Interviewer: The target is the flagellar protein FliJ from Leifsonia: MEREYTISALENRAADDIATVRLLEQQWDDYREVMHENTARFEEAGIGMGAKTHSVHKGMAARRELDSYVGQLAYEQAELLAETAREIRSHAEFESERLRREKAGTSWG

The starting minibinder is: MSDEAEFAEMLVEAFFQFFDFIGGLKDKELYKELARVDLGDAEKAIALIVKKRGLKDEVKVALEIAKKRAGYDDKFANKLVKTLEKVVEE

In silico complex, binder last:
């Protein structure tokens, strides 16, 4: 009973942490999509306004560069978050199995 | 000139949106330990883009217009304004 509660608490904590990681992944994806869409709208507005000046072209290039930078950050963070979720899951599974073996070992006595 | 200021305002707004997003991520307990990007990294990236693309004059004008229209009472927004003002004055 006490050991079953401990295994359940371990698994619940891991599930909560993994859900947080998934939420963070979604936040990055949502933000990057919004920024990318806004960059496209900015470029369309510039074209529609007859954006022939050097400053408008520089502004469009700067927005694309920001969007690219955010995309690179999102990719790197997604890799880190995916690795973290895998590690959380593996640790919880390893500890749960270890505790179950200890329970089975003590029942032989 | 007016067109240039308008596009610079839209760019500065994108910088503020990015800065707000990064700052909001740091409020998550778990993410504070995982994140490799903070507000300082965001400021450096924004400053580099402004310098690399030669937009100091345009951003300077856009900041003056934005400050008059909307006002900045958010501590994070004020920090980014100070950084951009420094960049455009160097």
């Amino acid at each position: 009973m006490e050991r079953e509660y401990t295994i359940s608490a371990l698994e619940n904590r891991a599930a909560d942490d993994i859900a947080t990681v998934r939420l963070l992944e979604q936040q990055w994806d949502d933000y990057r999509e919004v920024m990318h869409e806004n960059t496209a709208r900015f470029e369309e507005a510039g074209i529609g306004m007859g954006a022939k000046t050097h400053s408008v072209h520089k502004g469009m290039a700067a927005r694309r560069e920001l969007d690219s930078y955010v995309g690179q950050l999102a990719y790197e963070q997604a890799e880190l978050l995916a690795e973290t979720a895998r590690e959380i899951r593996s640790h919880a599974e390893f500890e749960s199995e270890r505790l179950r073996r200890e329970k089975a070992g003590t029942s032989w006595g | 000139m007016s067109d240039e200021a308008e596009f610079a305002e839209m760019l500065v707004e994108a910088f503020f949106q990015f800065f707000d997003f990064i700052g909001g991520l740091k409020d998550k307990e778990l993410y504070k330990e995982l994140a490799r990007v903070d507000l300082g990294d965001a400021e450096k990236a924004i400053a580099l883009i402004v310098k690399k693309r030669g937009l100091k004059d345009e951003v300077k004008v856009a900041l003056e217009i934005a400050k008059k229209r909307a006002g900045y009472d958010d501590k994070f927004a004020n920090k980014l304004v100070k950084t951009l003002e420094k960049v455009v004055e160097e």

Designer: Every structure and outcome here is a computer prediction, not a laboratory measurement.

Interviewer: The binder's Ala14 touches target Arg63, its Phe21 lies against target Gln27, Trp28 and Tyr31, and its own Tyr31 touches target Leu24 and hydrogen-bonds to Trp28 and Gln77. Does tyrosine in place of Ala14 and Phe21, with lysine in place of Tyr31, improve predicted binding?

Designer: No, it makes it far worse. No reliable complex emerges, and the mutations can't be separated here.

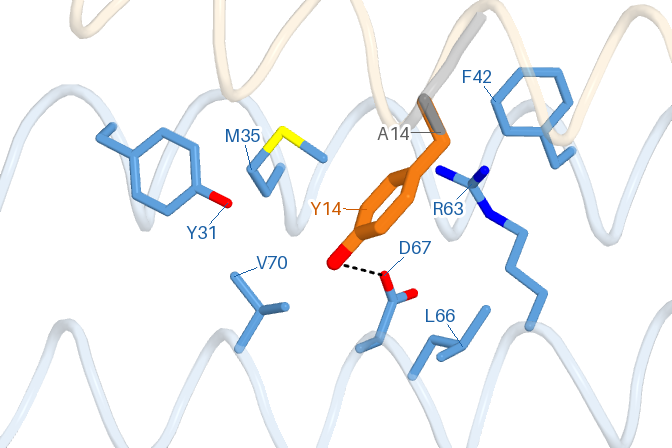
Tyrosine in place of Ala14 near target Arg63 and Leu66, with the old side chain gray, the new one orange and target residues blue. In every panel, a dashed line is a polar contact in that particular model; only those that persist from model to model count as bonds in the text.

Interviewer: Say we engineer only tyrosine in place of Phe21, against that same patch. Predicted gain, loss, or no real change?

Designer: A large loss, again without a settled pose. The added hydroxyl may be hard to accommodate there.

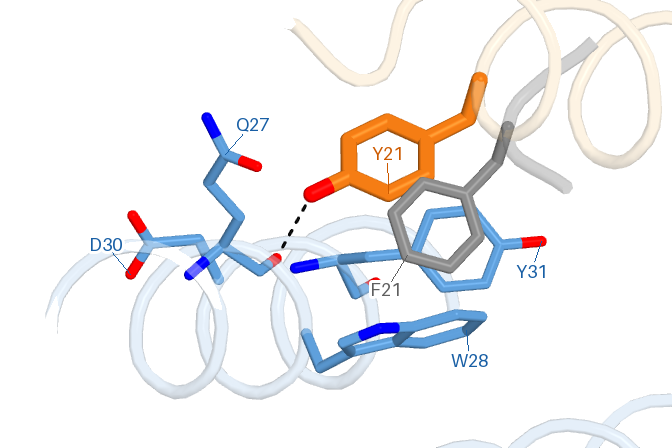
Tyrosine in place of Phe21, with target Gln27, Trp28 and Tyr31.

Interviewer: Binder Phe7 contacts target Phe42, Ala45, Gly46, Met49 and Val56. Phe18 contacts target Tyr31, Leu66, Tyr69, Val70 and Leu73, and Gly54's backbone hydrogen-bonds to target Lys58. Is the interaction likely to be reinforced by leucine in place of Phe7, valine in place of Phe18 and proline in place of Gly54?

Designer: No, likely badly undermined, and the binder's position becomes uncertain. Smaller side chains could leave gaps, or proline could strain the loop.

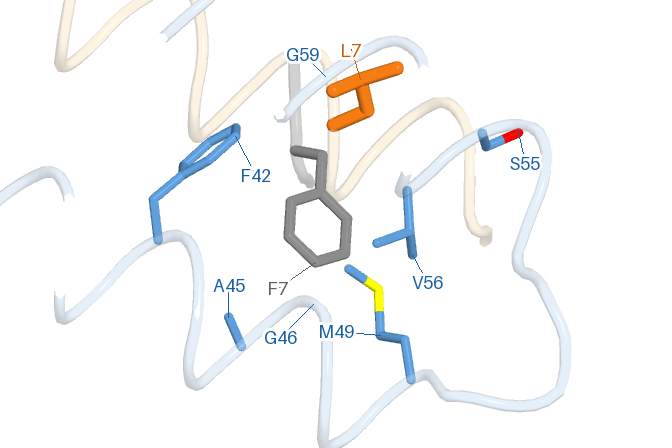
Leucine in place of Phe7, with target Phe42, Met49 and Val56.

Interviewer: Binder Leu30 touches target Thr20. Tell me what glutamine in place of Leu30, tryptophan in place of Phe21 and valine in place of Tyr31 do to predicted affinity.

Designer: They lower it sharply. Trp21 keeps the old partners and binder Arg36 reaches target Leu80, but Gln30 only grazes Thr20 and Val31 loses the hydrogen bonds. No single cause stands out.

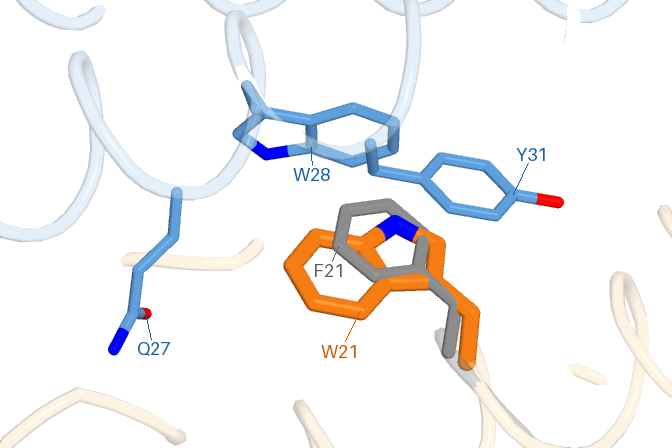
Tryptophan in place of Phe21, with target Gln27, Trp28 and Tyr31.

Interviewer: Binder Phe18 sits among aromatic and aliphatic target residues, its backbone hydrogen-bonded to target Tyr31. Does tyrosine in place of Phe18 improve predicted binding?

Designer: No, it becomes much worse, with no dependable pose. This greasy site may lack room or a partner for a hydroxyl.

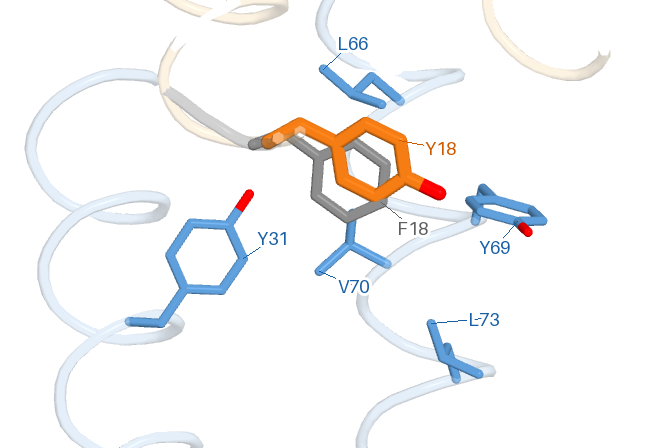
Tyrosine in place of Phe18, with target Tyr31, Leu66, Tyr69, Val70 and Leu73.

Interviewer: Binder Glu6 just brushes target Met49, beside Phe7. Say we engineer isoleucine in place of Glu6, tyrosine in place of Phe7 and asparagine in place of Tyr31. Predicted gain, loss, or no real change?

Designer: No real change, so the starting design remains the incumbent, our best so far. Ile6 makes no lasting contact, while Tyr7 keeps its partners and adds target Gly59. Asn31 retains Leu24 without the hydrogen bonds, suggesting they are dispensable, unless the other mutations compensate.

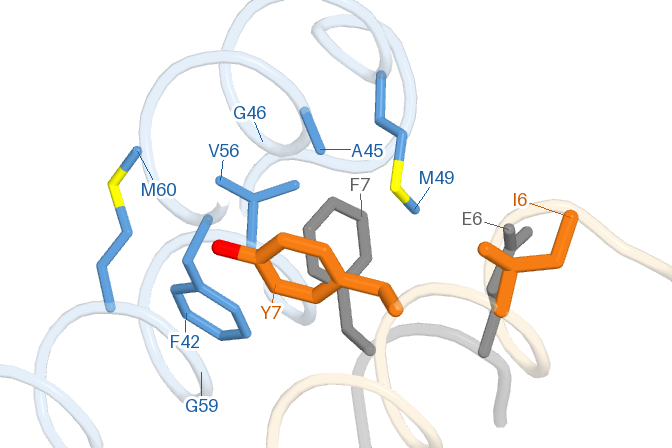
Tyrosine in place of Phe7 and isoleucine in place of Glu6, with target Phe42, Met49 and Gly59.

Interviewer: Binder Phe15 rests on target Leu66. Is the interaction likely to be reinforced by leucine in place of Phe15?

Designer: No, likely much undermined. Leu15 still reaches Leu66, but binder Phe18 loses Leu66 and Tyr69, and Leu11 loses Arg63. New contacts with target Gln27 and Tyr69 elsewhere don't make up for it. The ring probably helps seat the first helix.

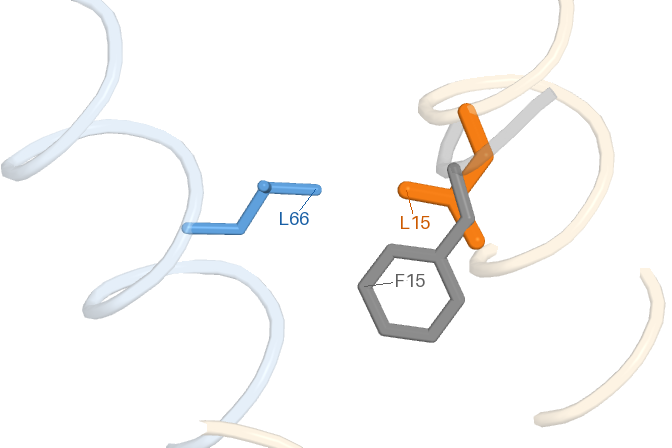
Leucine in place of Phe15, with target Leu66.

Interviewer: Binder Leu55, in the fourth helix, leans on target Lys58. Tell me what arginine in place of Leu55 does to predicted affinity.

Designer: It lowers it greatly, leaving no convincing complex. Arginine gives up leucine's nonpolar packing and may also repel the lysine.

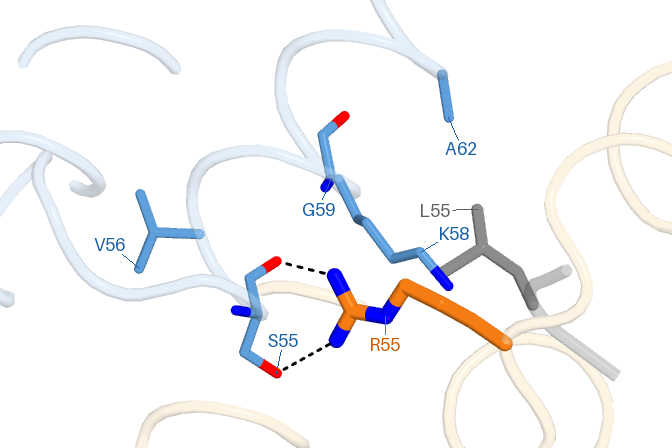
Arginine in place of Leu55, with target Lys58, Gly59 and Ala62.

Interviewer: Binder Arg36, in a loop, skims target Gln77. Does glutamate in place of Arg36, with methionine in place of Phe7 and glutamine in place of Tyr31, improve predicted binding?

Designer: No, it is far worse, and the pose is unresolved. Both mutants lacking a ring at position 7 fare poorly, though both carry other mutations.

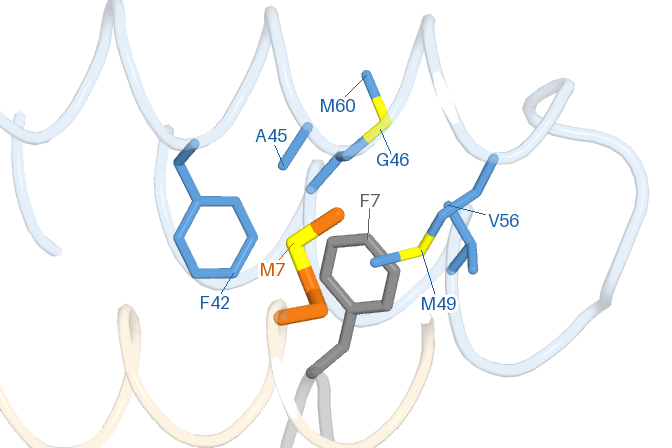
Methionine in place of Phe7, with target Phe42, Met49 and Val56.

Interviewer: Binder Lys52 forms a salt bridge with target Glu65. Say we engineer phenylalanine in place of Lys52. Predicted gain, loss, or no real change?

Designer: A heavy loss, with no trustworthy arrangement. A nonpolar ring can't pair with the glutamate's charge, which may explain it.

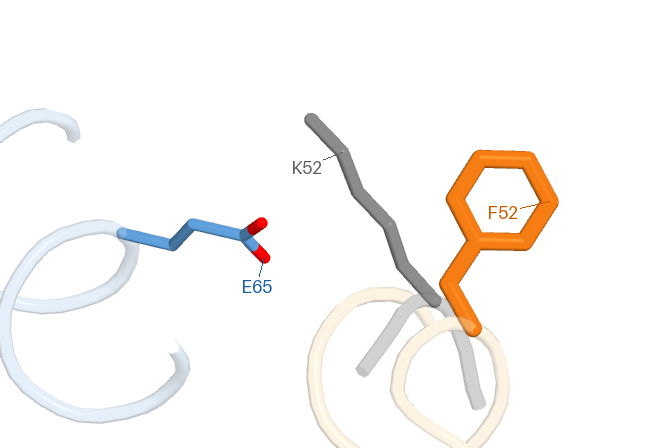
Phenylalanine in place of Lys52, with target Glu65.

Interviewer: Back to binder Leu55, against target Lys58. Is the interaction likely to be reinforced by glycine in place of Leu55?

Designer: No, likely severely undermined, and the binder finds no clear position. Glycine is uncharged, so repulsion can't explain both results here. Lost leucine packing could, and glycine may also loosen the helix.

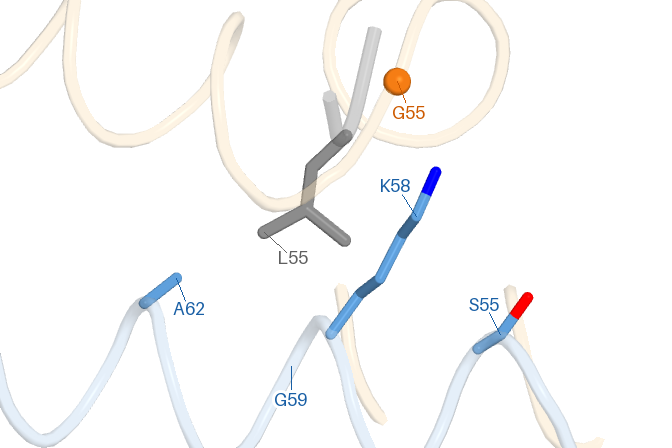
Glycine in place of Leu55, with target Lys58, Gly59 and Ala62.

Interviewer: Tell me what isoleucine in place of Phe18, in the binder's contact with target Tyr31, Leu66 and their neighbors, does to predicted affinity.

Designer: It lowers it steeply, without a credible pose. Taken with the tyrosine and valine mutants, this suggests the site needs a flat, nonpolar ring, and hydrophobicity alone won't do.

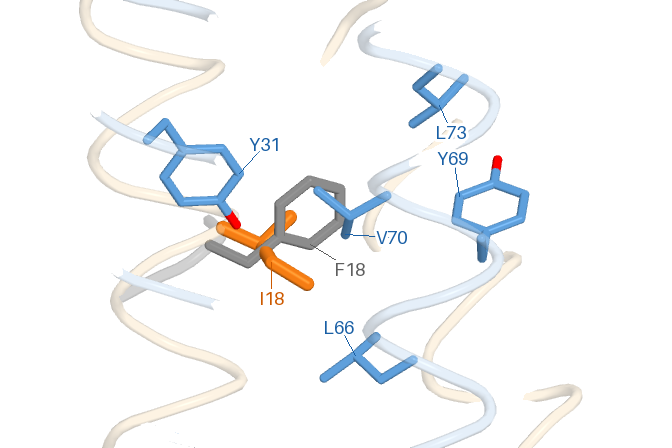
Isoleucine in place of Phe18, with target Tyr31, Leu66, Tyr69, Val70 and Leu73.

Interviewer: Binder Ala45, in the third helix, touches target Tyr69. Does lysine in place of Ala45 improve predicted binding?

Designer: Yes, and this mutant becomes the incumbent. Lys45 keeps Tyr69 and adds a salt bridge to target Glu65. Its long chain seems suited to lying along the ring while delivering a charge to the acid. Binder Met10 also picks up target Arg41, and Val37 picks up Gln77.

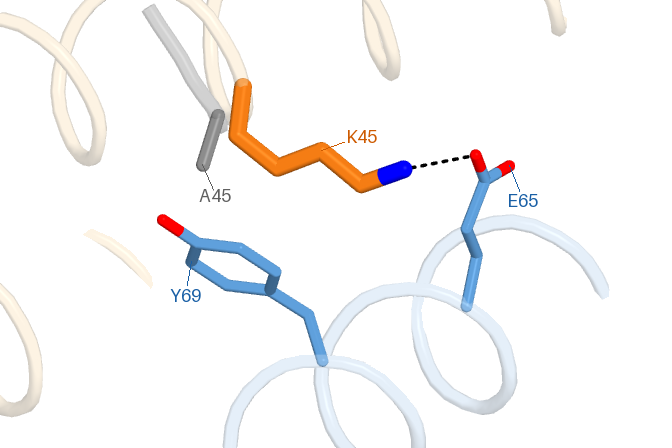
Lysine in place of Ala45, with target Glu65 and Tyr69.

Interviewer: Binder Arg53 contacts target Ala61 and Ala62 and also pairs with Glu65. Say we engineer histidine in place of Arg53. Predicted gain, loss, or no real change?

Designer: No real change, so arginine stays. His53 keeps both alanines and hydrogen-bonds to Glu65, while binder Leu55 gains target Gly59. With Lys45 and Lys52 nearby, a hydrogen bond may suffice.

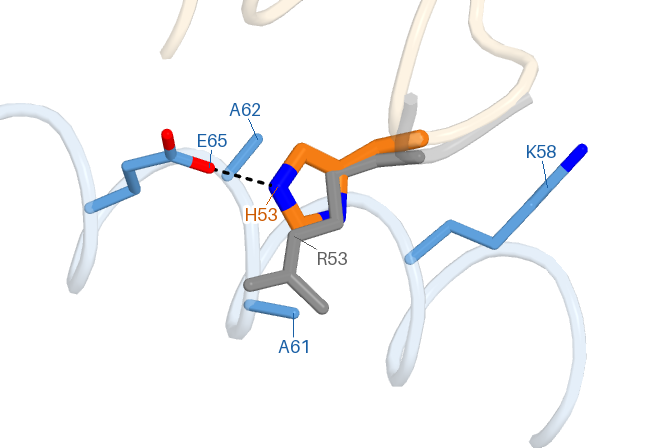
Histidine in place of Arg53, with target Ala61, Ala62 and Glu65.

Interviewer: Binder Met10 lies against target Arg41, Phe42 and Ala45, while Glu89 has no stable contact. Is the interaction likely to be reinforced by glutamate in place of Met10, asparagine in place of Glu89 and histidine in place of Arg53?

Designer: No, likely undermined. Glu10 keeps only Phe42, binder Leu11 loses Phe42, and binder Glu4 loses Met49. His53 behaves as before and Asn89 stays clear of the target, so I suspect the charge at position 10, beside a nonpolar patch, though it isn't isolated.

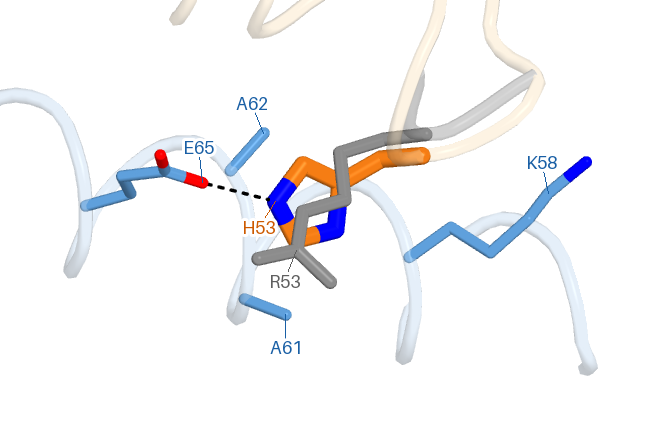
Histidine in place of Arg53, with target Lys58, Ala61, Ala62 and Glu65.

Interviewer: Binder Leu34 contacts target Leu80 and Thr84. Gln17 grazes target Tyr31 and Asn38, and Ala35 grazes Gln77. Tell me what aspartate in place of Gln17, tyrosine in place of Leu34 and threonine in place of Ala35 do to predicted affinity.

Designer: They raise it, and all three join Lys45 in the incumbent. Tyr34 keeps Thr84, reaches target Thr20 and Val21, and hydrogen-bonds to Gln77 through the backbone. Asp17 and Thr35 remain peripheral. Binder Tyr31 gains target Leu23 and Gln27, and Leu25 gains Leu24, while Lys28 and Val37 lose contacts. The larger ring plausibly bridges the target's helices, but the credit belongs to the set.

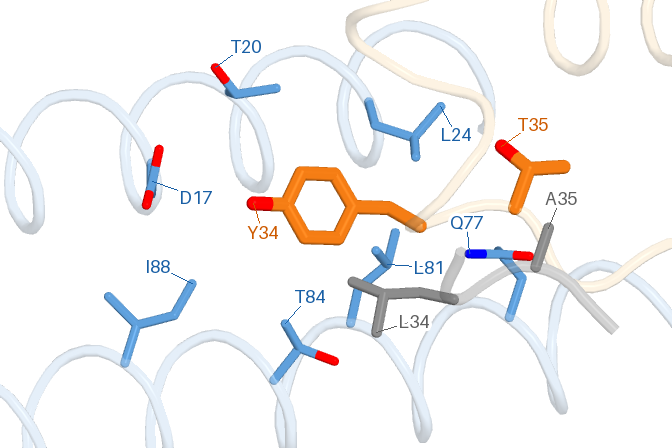
Tyrosine in place of Leu34 and threonine in place of Ala35, with target Thr20, Leu24, Gln77 and Thr84.

Interviewer: Binder Leu11 nestles against target Phe42, Ala62 and Arg63. Does alanine in place of Leu11 improve predicted binding?

Designer: No, it makes it far worse. Ala11 reaches only Phe42, binder Tyr34 loses its hydrogen bond, and Lys45 no longer lies against Glu65. The short side chain probably leaves a cavity and lets the binder shift.

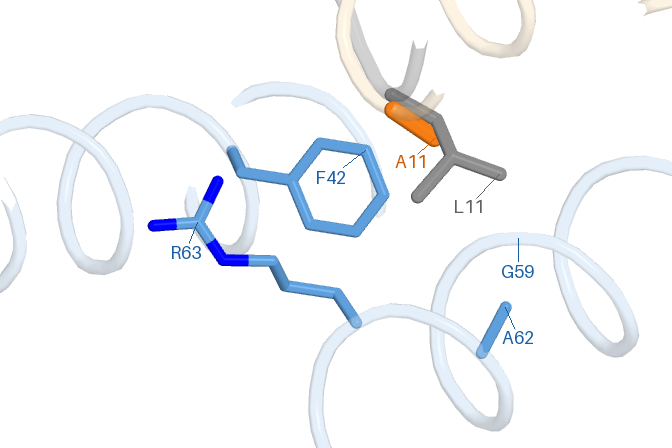
Alanine in place of Leu11, with target Phe42, Ala62 and Arg63.

Interviewer: Which design comes out best overall?

Designer: The one carrying Asp17, Tyr34, Thr35 and Lys45, predicted to bind far better than the start, with a confidently modelled interface: MSDEAEFAEMLVEAFFDFFDFIGGLKDKELYKEYTRVDLGDAEKKIALIVKKRGLKDEVKVALEIAKKRAGYDDKFANKLVKTLEKVVEE

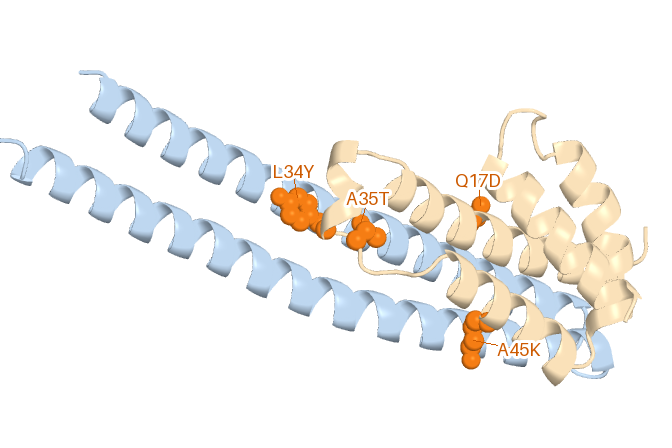
The final complex, with the target pale blue, the binder pale orange and side chains that differ from the start as orange spheres.

Interviewer: What does this target want from a binder?

Designer: The predictions favor a nonpolar face on the binder's first helix: an aromatic ring at 7, methionine at 10 and leucine at 11 around target Phe42, then phenylalanines at 15, 18 and 21 across Leu66, Tyr31 and Trp28. They favor lysines at 45 and 52 and arginine or histidine at 53 around target Glu65, leucine at 55 against Lys58, and tyrosine at 34, with its accompanying mutations, near Thr20 and Thr84. They disfavor hydroxyls on the rings at 18 and 21, smaller side chains at 11, 15 or 18, arginine or glycine at 55, and trading the charge at 52 for a nonpolar ring.